Side-chain swaps in a nanobody against a Spirochaetales sigma 54 modulation protein/S30EA ribosomal protein

Target sequence: MTKNVSAVGFDFEKKQSDMIETKLKRIAYAEDLIVDFTMRVKYDKEYSFDATFNFRWGTQGHVTSRDYSFDAGLNKLMDTLDTKIKKEKDKIQDHTK

Starting nanobody, numbered sequentially along the chain: QVQLQESGGGLVQAGGSLRLSCTTSGFQDDMLRLSWFRQAPGEEREFVGAIKLADGTPDYADSVKGRFTISRDNAKNTFYLQMNSLKTEDTAVYYCAAVSKDSPDPSQRLIRIYWGQGTQVTVSS

The predicted pose of the binder on its target:
């Protein structure tokens, strides 16, 4: 899995970068399923997280979150991301007919 | 109508080879990727490999890398899975699946996956 994480219009603090690295471990179970993962983070009065990922078989997933707190916004994103990856993975089991 | 049909499955001894075919129809120029999956009894369906139609770039699961090869017959819309050095753990129903950009549901992404019916591969020791 290739990961590309960036801040748009600002620079990540070291604490923020470290938290991102730690929290991305939550999707390590999907390393063999996802070709690439891209997250963009914007700040405009609050933080906005936007993530897109592509499966090896060619389907895509997209998730977003917002929060005034970077930590809370990132945690929300990671929860939504985990749920979305599992849901999309389950589709290849249920739609075989 | 969009259709996929696998063929070429059968019984083969460990160490042997087998070539599966996937014949596709009804996709026009909308197909983006052709993939192979497999499912053993009582197991989840697992990814085997894929070929990107735009440039022919292949991708293989680690468990089959170096033993399996995906190829395309450009003239006939047929894709192949060449399986070499077969092992008993390769025993499964093999499915081809196609990802196409056209979807009739405007609330969905424009990318849709279509499945074949499957072909049985049995590798005996």
């Amino acid at each position: 899995m290739t990961k590309n994480v960036s801040a748009v219009g600002f620079d990540f603090e070291k604490k923020q970068s470290d938290m991102i690295e730690t929290k991305l471990k939550r999707i390590a179970y999907a390393e063999d399923l996802i070709v690439d993962f891209t997250m963009r983070v914007k700040y405009d009065k609050e933080y906005s997280f936007d993530a897109t990922f592509n499966f090896r078989w060619g389907t895509q997933g997209h998730v977003t979150s917002r929060d005034y707190s970077f930590d809370a916004g990132l945690n929300k994103l990671m929860d939504t991301l985990d749920t979305k990856i599992k849901k999309e993975k389950d589709k290849i089991q249920d739609h075989t007919k | 109508q969009v259709q996929l049909q696998e063929s070429g499955g059968g019984l083969v001894q460990a160490g042997g080879s087998l070539r599966l075919s996937c014949t596709t129809s009804g996709f026009q120029d909308d197909m983006l990727r052709l993939s192979w999956f497999r499912q053993a009894p009582g197991e989840e369906r697992e990814f085997v490999g894929a070929i990107k139609l735009a440039d022919g770039t292949p991708d293989y699961a680690d468990s089959v890398k170096g033993r399996f090869t995906i190829s395309r017959d450009n003239a006939k819309n047929t894709f192949y899975l060449q399986m070499n050095s077969l092992k008993t753990e390769d025993t499964a129903v093999y499915y081809c699946a196609a990802v196409s950009k056209d979807s009739p549901d405007p609330s969905q992404r424009l990318i849709r996956i279509y499945w074949g019916q499957g072909t049985q591969v049995t590798v005996s020791s």

All structures and effects on binding are a prediction model's estimates, presumably reasonable but never measured.

1. The swaps p.Ser107Glu/p.Gln108Val were predicted to be neutral, so the starting nanobody remained the reference, the best design so far. Neither CDR3 position had a steady target contact before or after.

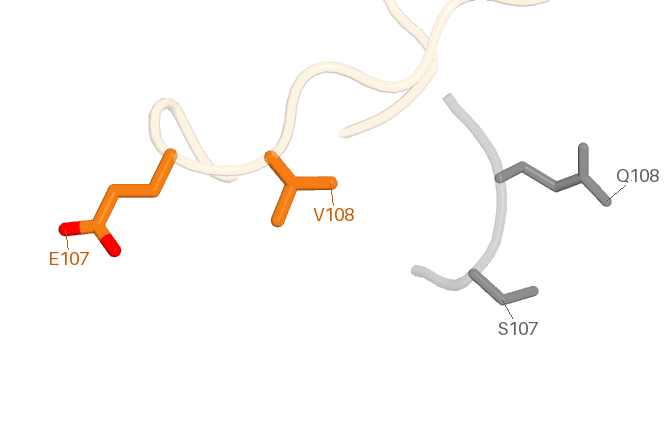
The p.Ser107Glu/p.Gln108Val swaps, superimposed with old side chains gray and new ones orange; target residues, otherwise blue, are too distant to appear. These views use one predicted model apiece and draw its polar contacts as dashes; the text goes by what most predictions agree on, which may be fewer bonds.

2. With p.Ala50Gly/p.Arg109Lys/p.Ile111Leu, predicted affinity fell sharply. Binder Ala50 had grazed target Arg56, and binder Ile111 had brushed target Gly58 to Gln60. The variant could not be placed reliably, and these faint contacts did not explain the loss.

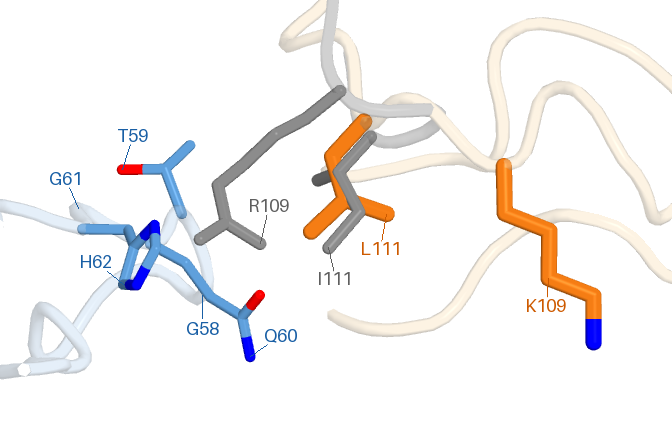
The p.Arg109Lys/p.Ile111Leu swaps on the earlier pose, beside target Gly58 to His62.

3. Variant p.Arg33Asn/p.Ser100Leu/p.Ile111Thr was predicted to bind better and became the reference. In CDR1, Asn33 gave up arginine's hydrogen bond to the target Arg56 backbone but still lay against target Trp57 and Gly58. In CDR3, Thr111 gained a hydrogen bond to the target Gln60 backbone, while Leu100 made no lasting contact. Binder Ser35 also gained packing and a hydrogen bond at target Trp57. Short polar side chains may suit this stretch of backbone, though no swap was isolated.

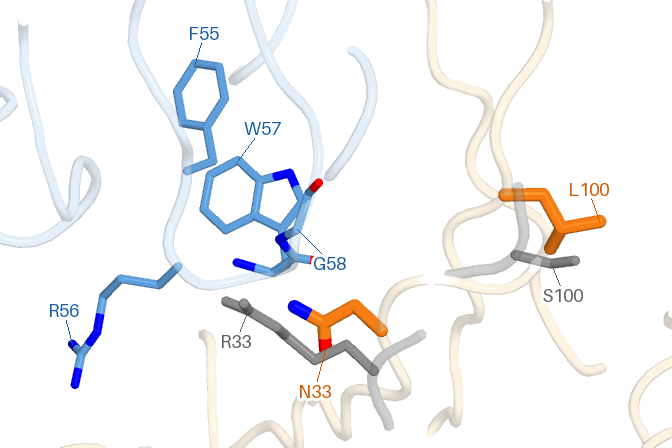
The p.Arg33Asn/p.Ser100Leu swaps with target Phe55 to Gly58.

4. The pair p.Gln108Val/p.Arg112Glu was predicted to be harmless but was not kept. Neither CDR3 position engaged the target, which may explain why even a charge reversal was tolerated.

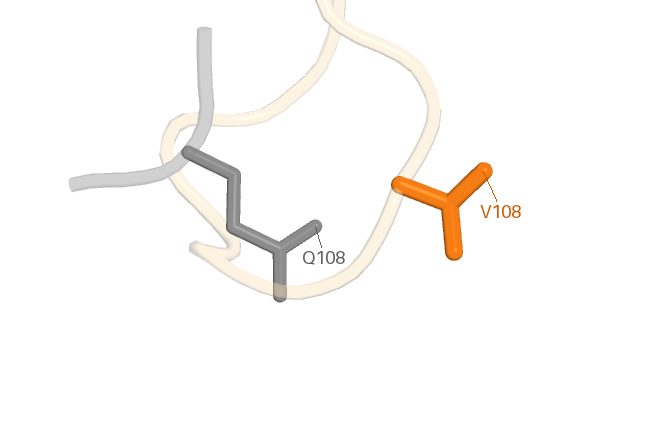
Overlay of p.Gln108Val, with no target residue in range.

5. Variant p.Asp59Gln/p.Val99Asn/p.Arg109Tyr was a poorer predicted binder. Binder Asn99 added hydrogen bonds to target Thr59, and binder Tyr109 to target Gln60 and His62. However, CDR2 position 59 traded its salt bridge with target Arg56 for a hydrogen bond and packing, and binder Ser35 lost its bond to target Trp57. These losses may have outweighed the gains.

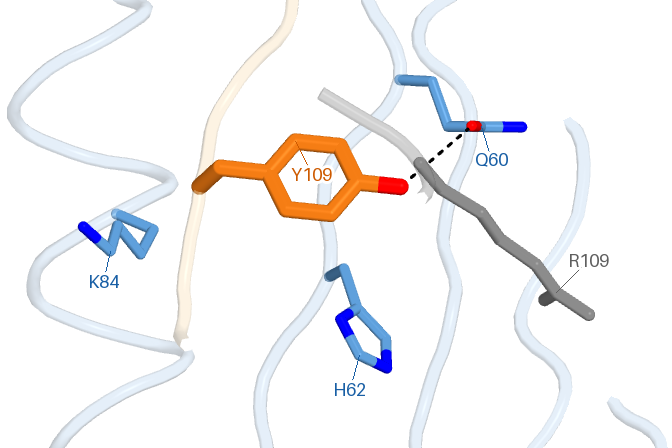
Overlay of p.Arg109Tyr with target Gln60, His62 and Lys84.

6. Predicted affinity fell with p.Asn33Gln/p.Val99Gln/p.Arg109Thr. The two glutamines hydrogen-bonded to the target at the Arg56 backbone and at Thr59, but binder position 109 left target Gln60 and binder Ser35 left target Trp57. The longer side chains possibly disturbed the close fit.

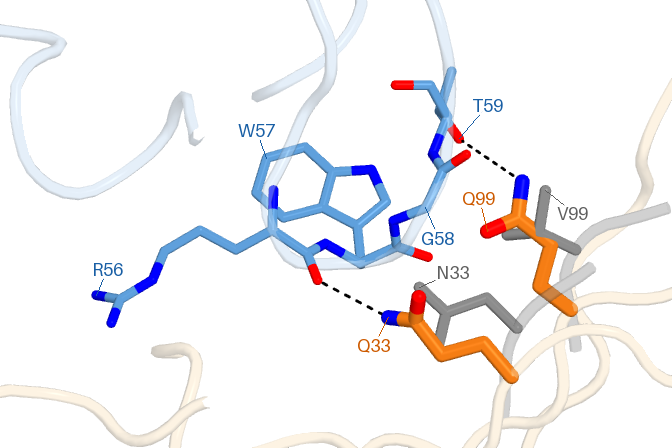
The p.Asn33Gln/p.Val99Gln swaps with target Arg56 to Thr59.

7. The combination p.Ser35Gly/p.Asp59Glu was predicted to be deleterious. Binder Glu59 preserved the salt bridge to target Arg56, but Gly35, lacking a side chain, lost both packing and hydrogen bonding to target Trp57. Binder Thr111 also lost its bond to target Gln60, so keeping the charge pair was apparently not enough.

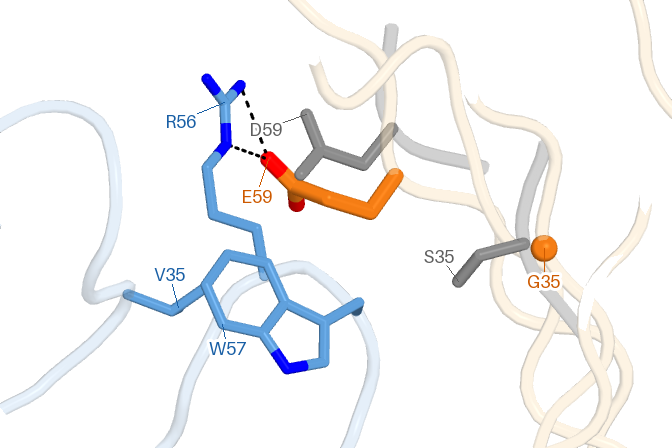
The p.Ser35Gly/p.Asp59Glu swaps with target Val35, Arg56 and Trp57.

8. Variant p.Ala50Ser/p.Asp59Lys/p.Arg109Tyr was predicted to bind worse. The nanobody adopted a different pose, with its Tyr109 against target His62 and its Ser50 and Lys59 disengaged. Lysine removed the salt bridge to target Arg56 and may have repelled that positive residue.

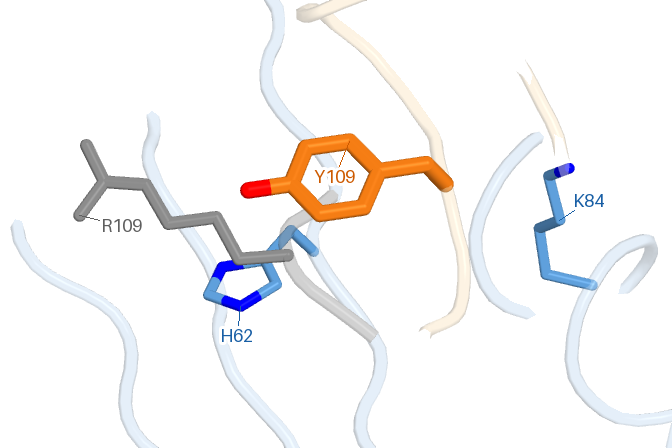
Overlay of p.Arg109Tyr with target His62 and Lys84.

9. The swaps p.Asn33Ser/p.Ser35Asp/p.Arg109Phe were predicted to be strongly harmful. Binder Ser33 bonded to the target Trp57 backbone, while binder Asp35 lost that bond and kept only packing. Binder Phe109 rested on target Gln60, as arginine had. Burying a charge against the tryptophan was one plausible cost.

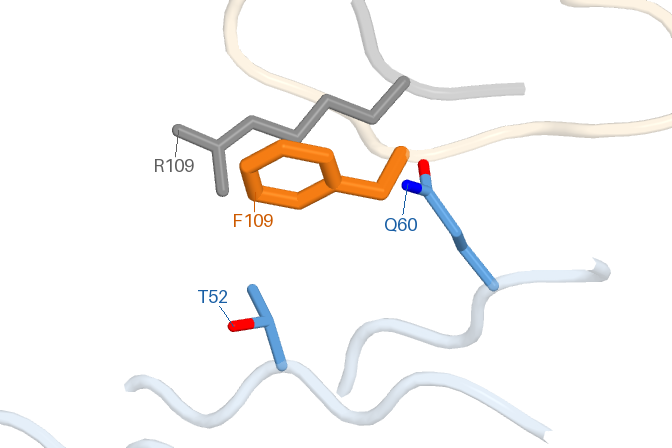
The p.Arg109Phe swap with target Thr52 and Gln60.

10. Predicted affinity rose with p.Arg109Gly/p.Leu110Tyr, and both swaps were carried forward. In CDR3, Gly109 largely released target Gln60, while Tyr110 settled against target Gln60 and His62, where leucine had made no steady contact. The ring probably offered a broad packing surface, perhaps helped by the flexible glycine beside it.

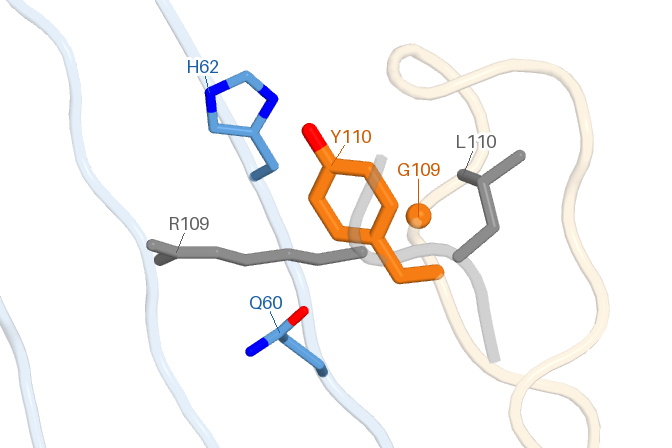
Overlay of p.Arg109Gly/p.Leu110Tyr with target Gln60 and His62.

11. Variant p.Ser35Asn/p.Thr111Ile was predicted to bind about as well as the reference, which stayed unchanged. Binder Asn35 reproduced serine's packing and hydrogen bond at target Trp57. Binder Ile111 replaced the bond to the target Gln60 backbone with packing, suggesting that this bond was dispensable here.

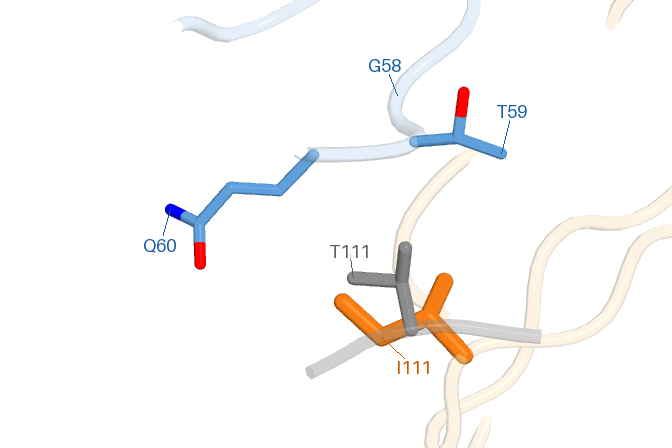
The p.Thr111Ile swap with target Gly58, Thr59 and Gln60.

12. The CDR3 swaps p.Gln108Val/p.Gly109Asp/p.Ile113Leu were predicted to be neutral and were not retained. Binder position 108 lost a marginal contact with target Lys84, and Asp109, like glycine, only brushed target Gln60. Binder Leu113 sat more loosely on target Thr59, at no evident net cost.

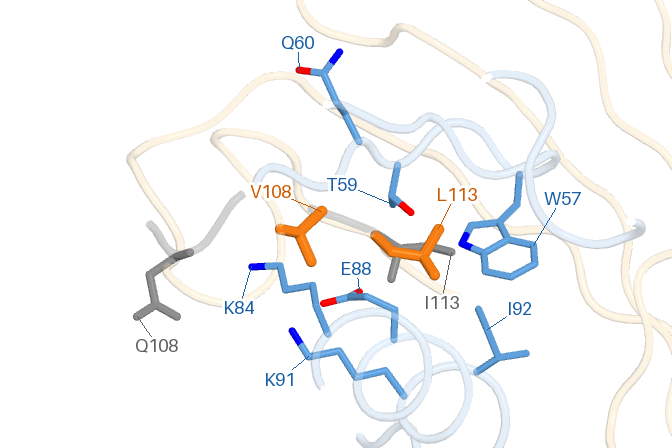
The p.Gln108Val/p.Ile113Leu swaps with target residues including Trp57, Thr59, Lys84 and Ile92.

13. Variant p.Asn33Asp/p.Ser35Gly was a much poorer predicted binder, with no dependable pose. In the reference, these CDR1 residues had touched target Gly58 and Trp57, respectively. Adding a charge while removing the serine side chain may have undone that patch.

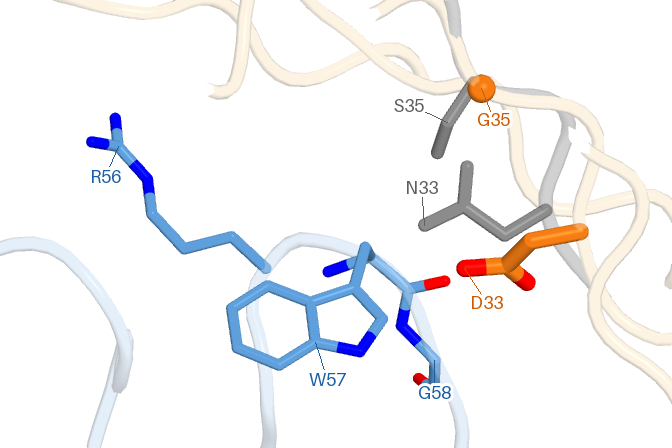
The p.Asn33Asp/p.Ser35Gly swaps with target Arg56, Trp57 and Gly58.

14. With p.Asn33Leu/p.Ser35Tyr/p.Pro106Asn, predicted affinity fell steeply, and the binding mode was uncertain. Binder Pro106 had only skimmed target His62. Bulkier CDR1 residues may have crowded target Trp57 and Gly58, although losing the proline could also have reshaped CDR3.

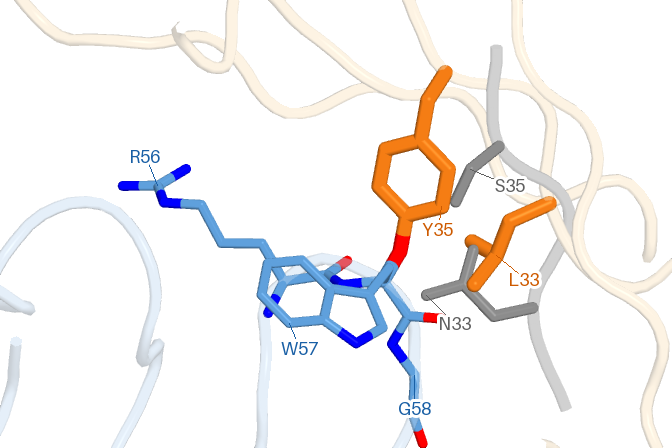
The p.Asn33Leu/p.Ser35Tyr swaps with target Arg56, Trp57 and Gly58.

15. The set p.Ala50Trp/p.Gln108Trp/p.Thr111His was predicted to be highly deleterious, and no credible pose emerged. The replaced residues had lain near target Arg56, Lys84 and Thr59 to Gln60, respectively. Three rings may not have fitted, but their separate effects were unknown.

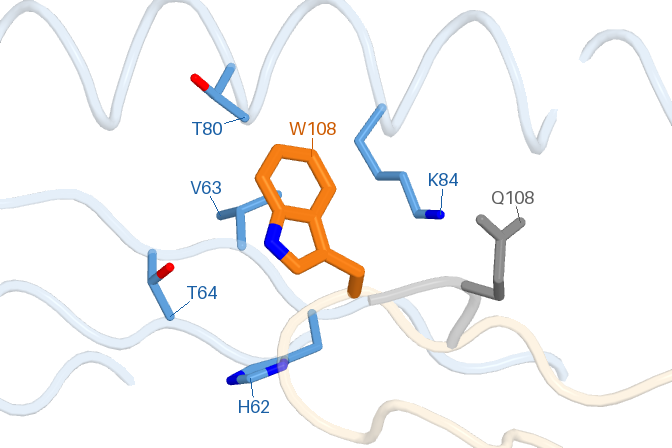
The p.Gln108Trp swap on the earlier pose, near target His62 to Thr64, Thr80 and Lys84.

16. Variant p.Ser35Ile/p.Ala50Pro/p.Val99Tyr was predicted to bind far worse and could not be positioned with confidence. Isoleucine could not supply serine's hydrogen bond to target Trp57, and tyrosine may have overfilled valine's place against target Gly58 and Thr59. Proline might also have distorted CDR2.

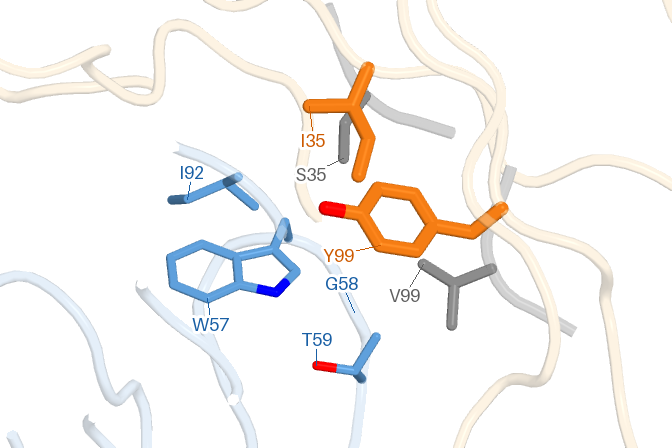
The p.Ser35Ile/p.Val99Tyr swaps with target Trp57 to Thr59 and Ile92.

17. For p.Ala50Pro/p.Gln108Asn/p.Tyr110Ile, the predicted loss of affinity was large. The pose shifted, and binder position 110 left target Gln60 and His62 for a patch including target Phe53, Phe55 and Lys84. Binder Asn108 bonded to the target Thr64 backbone, while binder Asn33 left target Gly58. The new contacts apparently did not compensate for the altered fit.

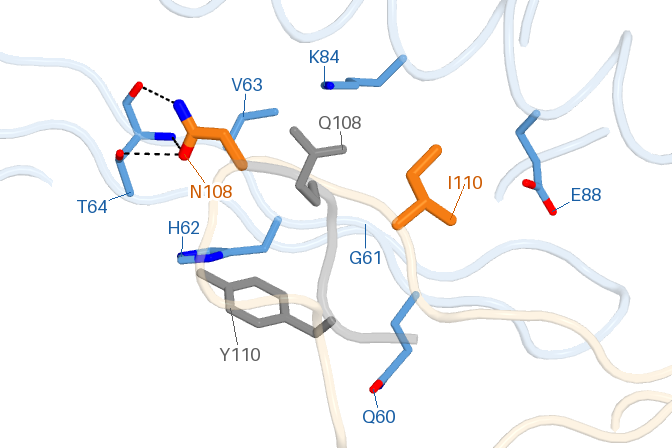
Overlay of p.Gln108Asn/p.Tyr110Ile with target Gln60 to Thr64, Lys84 and Glu88.

18. The swaps p.Leu32Arg/p.Lys52Trp/p.Gly109Asp were predicted to be beneficial and gave the new reference. Two previously uninvolved positions joined the interface: CDR1 Arg32 hydrogen-bonded to target Asn54 and the Gly58 backbone, and CDR2 Trp52 lay against target Arg56 and Gly58. Binder Asp109 formed a salt bridge with target Lys84, absent in variant 12, though it also approached the like-charged target Glu88. Binder Asn33 gained a bond to the target Arg56 backbone as binder Ser35 lost its bond to target Trp57. The wider interface probably helped, but no single swap could be credited.

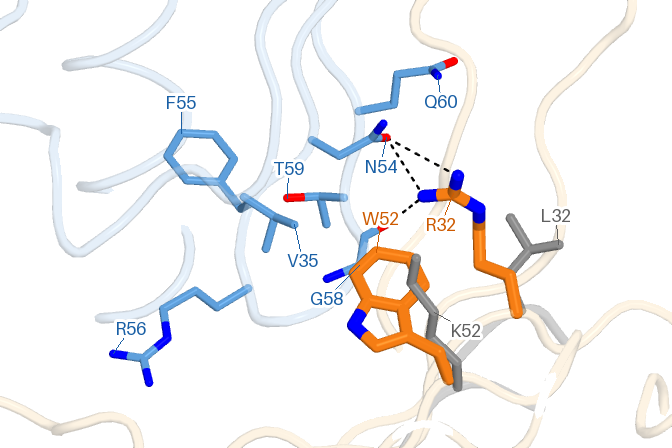
The p.Leu32Arg/p.Lys52Trp swaps with target residues including Asn54, Arg56 and Gly58.

The best design overall combined the swaps of variants 3, 10 and 18. Its interface was modelled with confidence, and it was predicted to bind far better than the starting nanobody.

Final sequence: QVQLQESGGGLVQAGGSLRLSCTTSGFQDDMRNLSWFRQAPGEEREFVGAIWLADGTPDYADSVKGRFTISRDNAKNTFYLQMNSLKTEDTAVYYCAAVLKDSPDPSQDYTRIYWGQGTQVTVSS

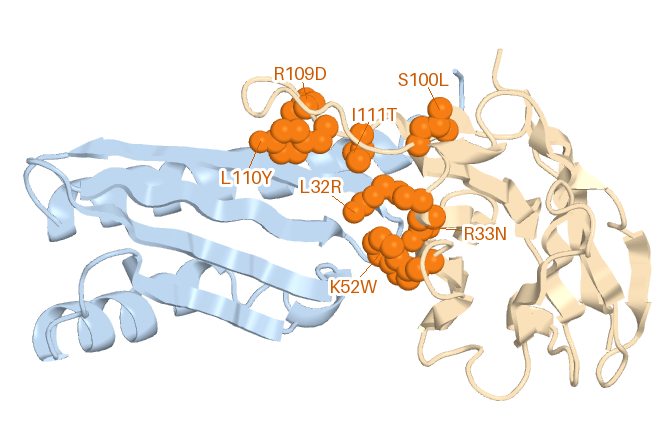
The final complex, with the target pale blue, the binder pale orange and side chains that differ from the start as orange spheres.

The predictions favored a binder that enclosed target Arg56 to Gln60. Target Arg56 was met by an acidic side chain at binder Asp59, the rings of binder Phe47 and Trp52, and the binder Tyr60 backbone. Around target Trp57 and Gly58, compact, uncharged polar binder residues fared best (Asn33, and Ser or Asn at 35), with the long binder Arg32 reaching target Asn54. Binder Val99, Thr111 and Ile113 covered target Thr59 with modest branched side chains, while framework aromatics Phe37 and Trp115 covered target Ile92. Binder Asp109 paired with target Lys84. Binder Tyr110 also arrived with an improvement, though it was not among the final contacts.

The predictions disfavored replacing binder Ala50, Asp59 or Val99, and placing glycine, aspartate or a bulky hydrophobic residue at binder position 35. Each of these cautions rested on swaps made in combination. Extra hydrogen bonds elsewhere generally did not rescue variants that disturbed the fit around target Arg56 and Trp57.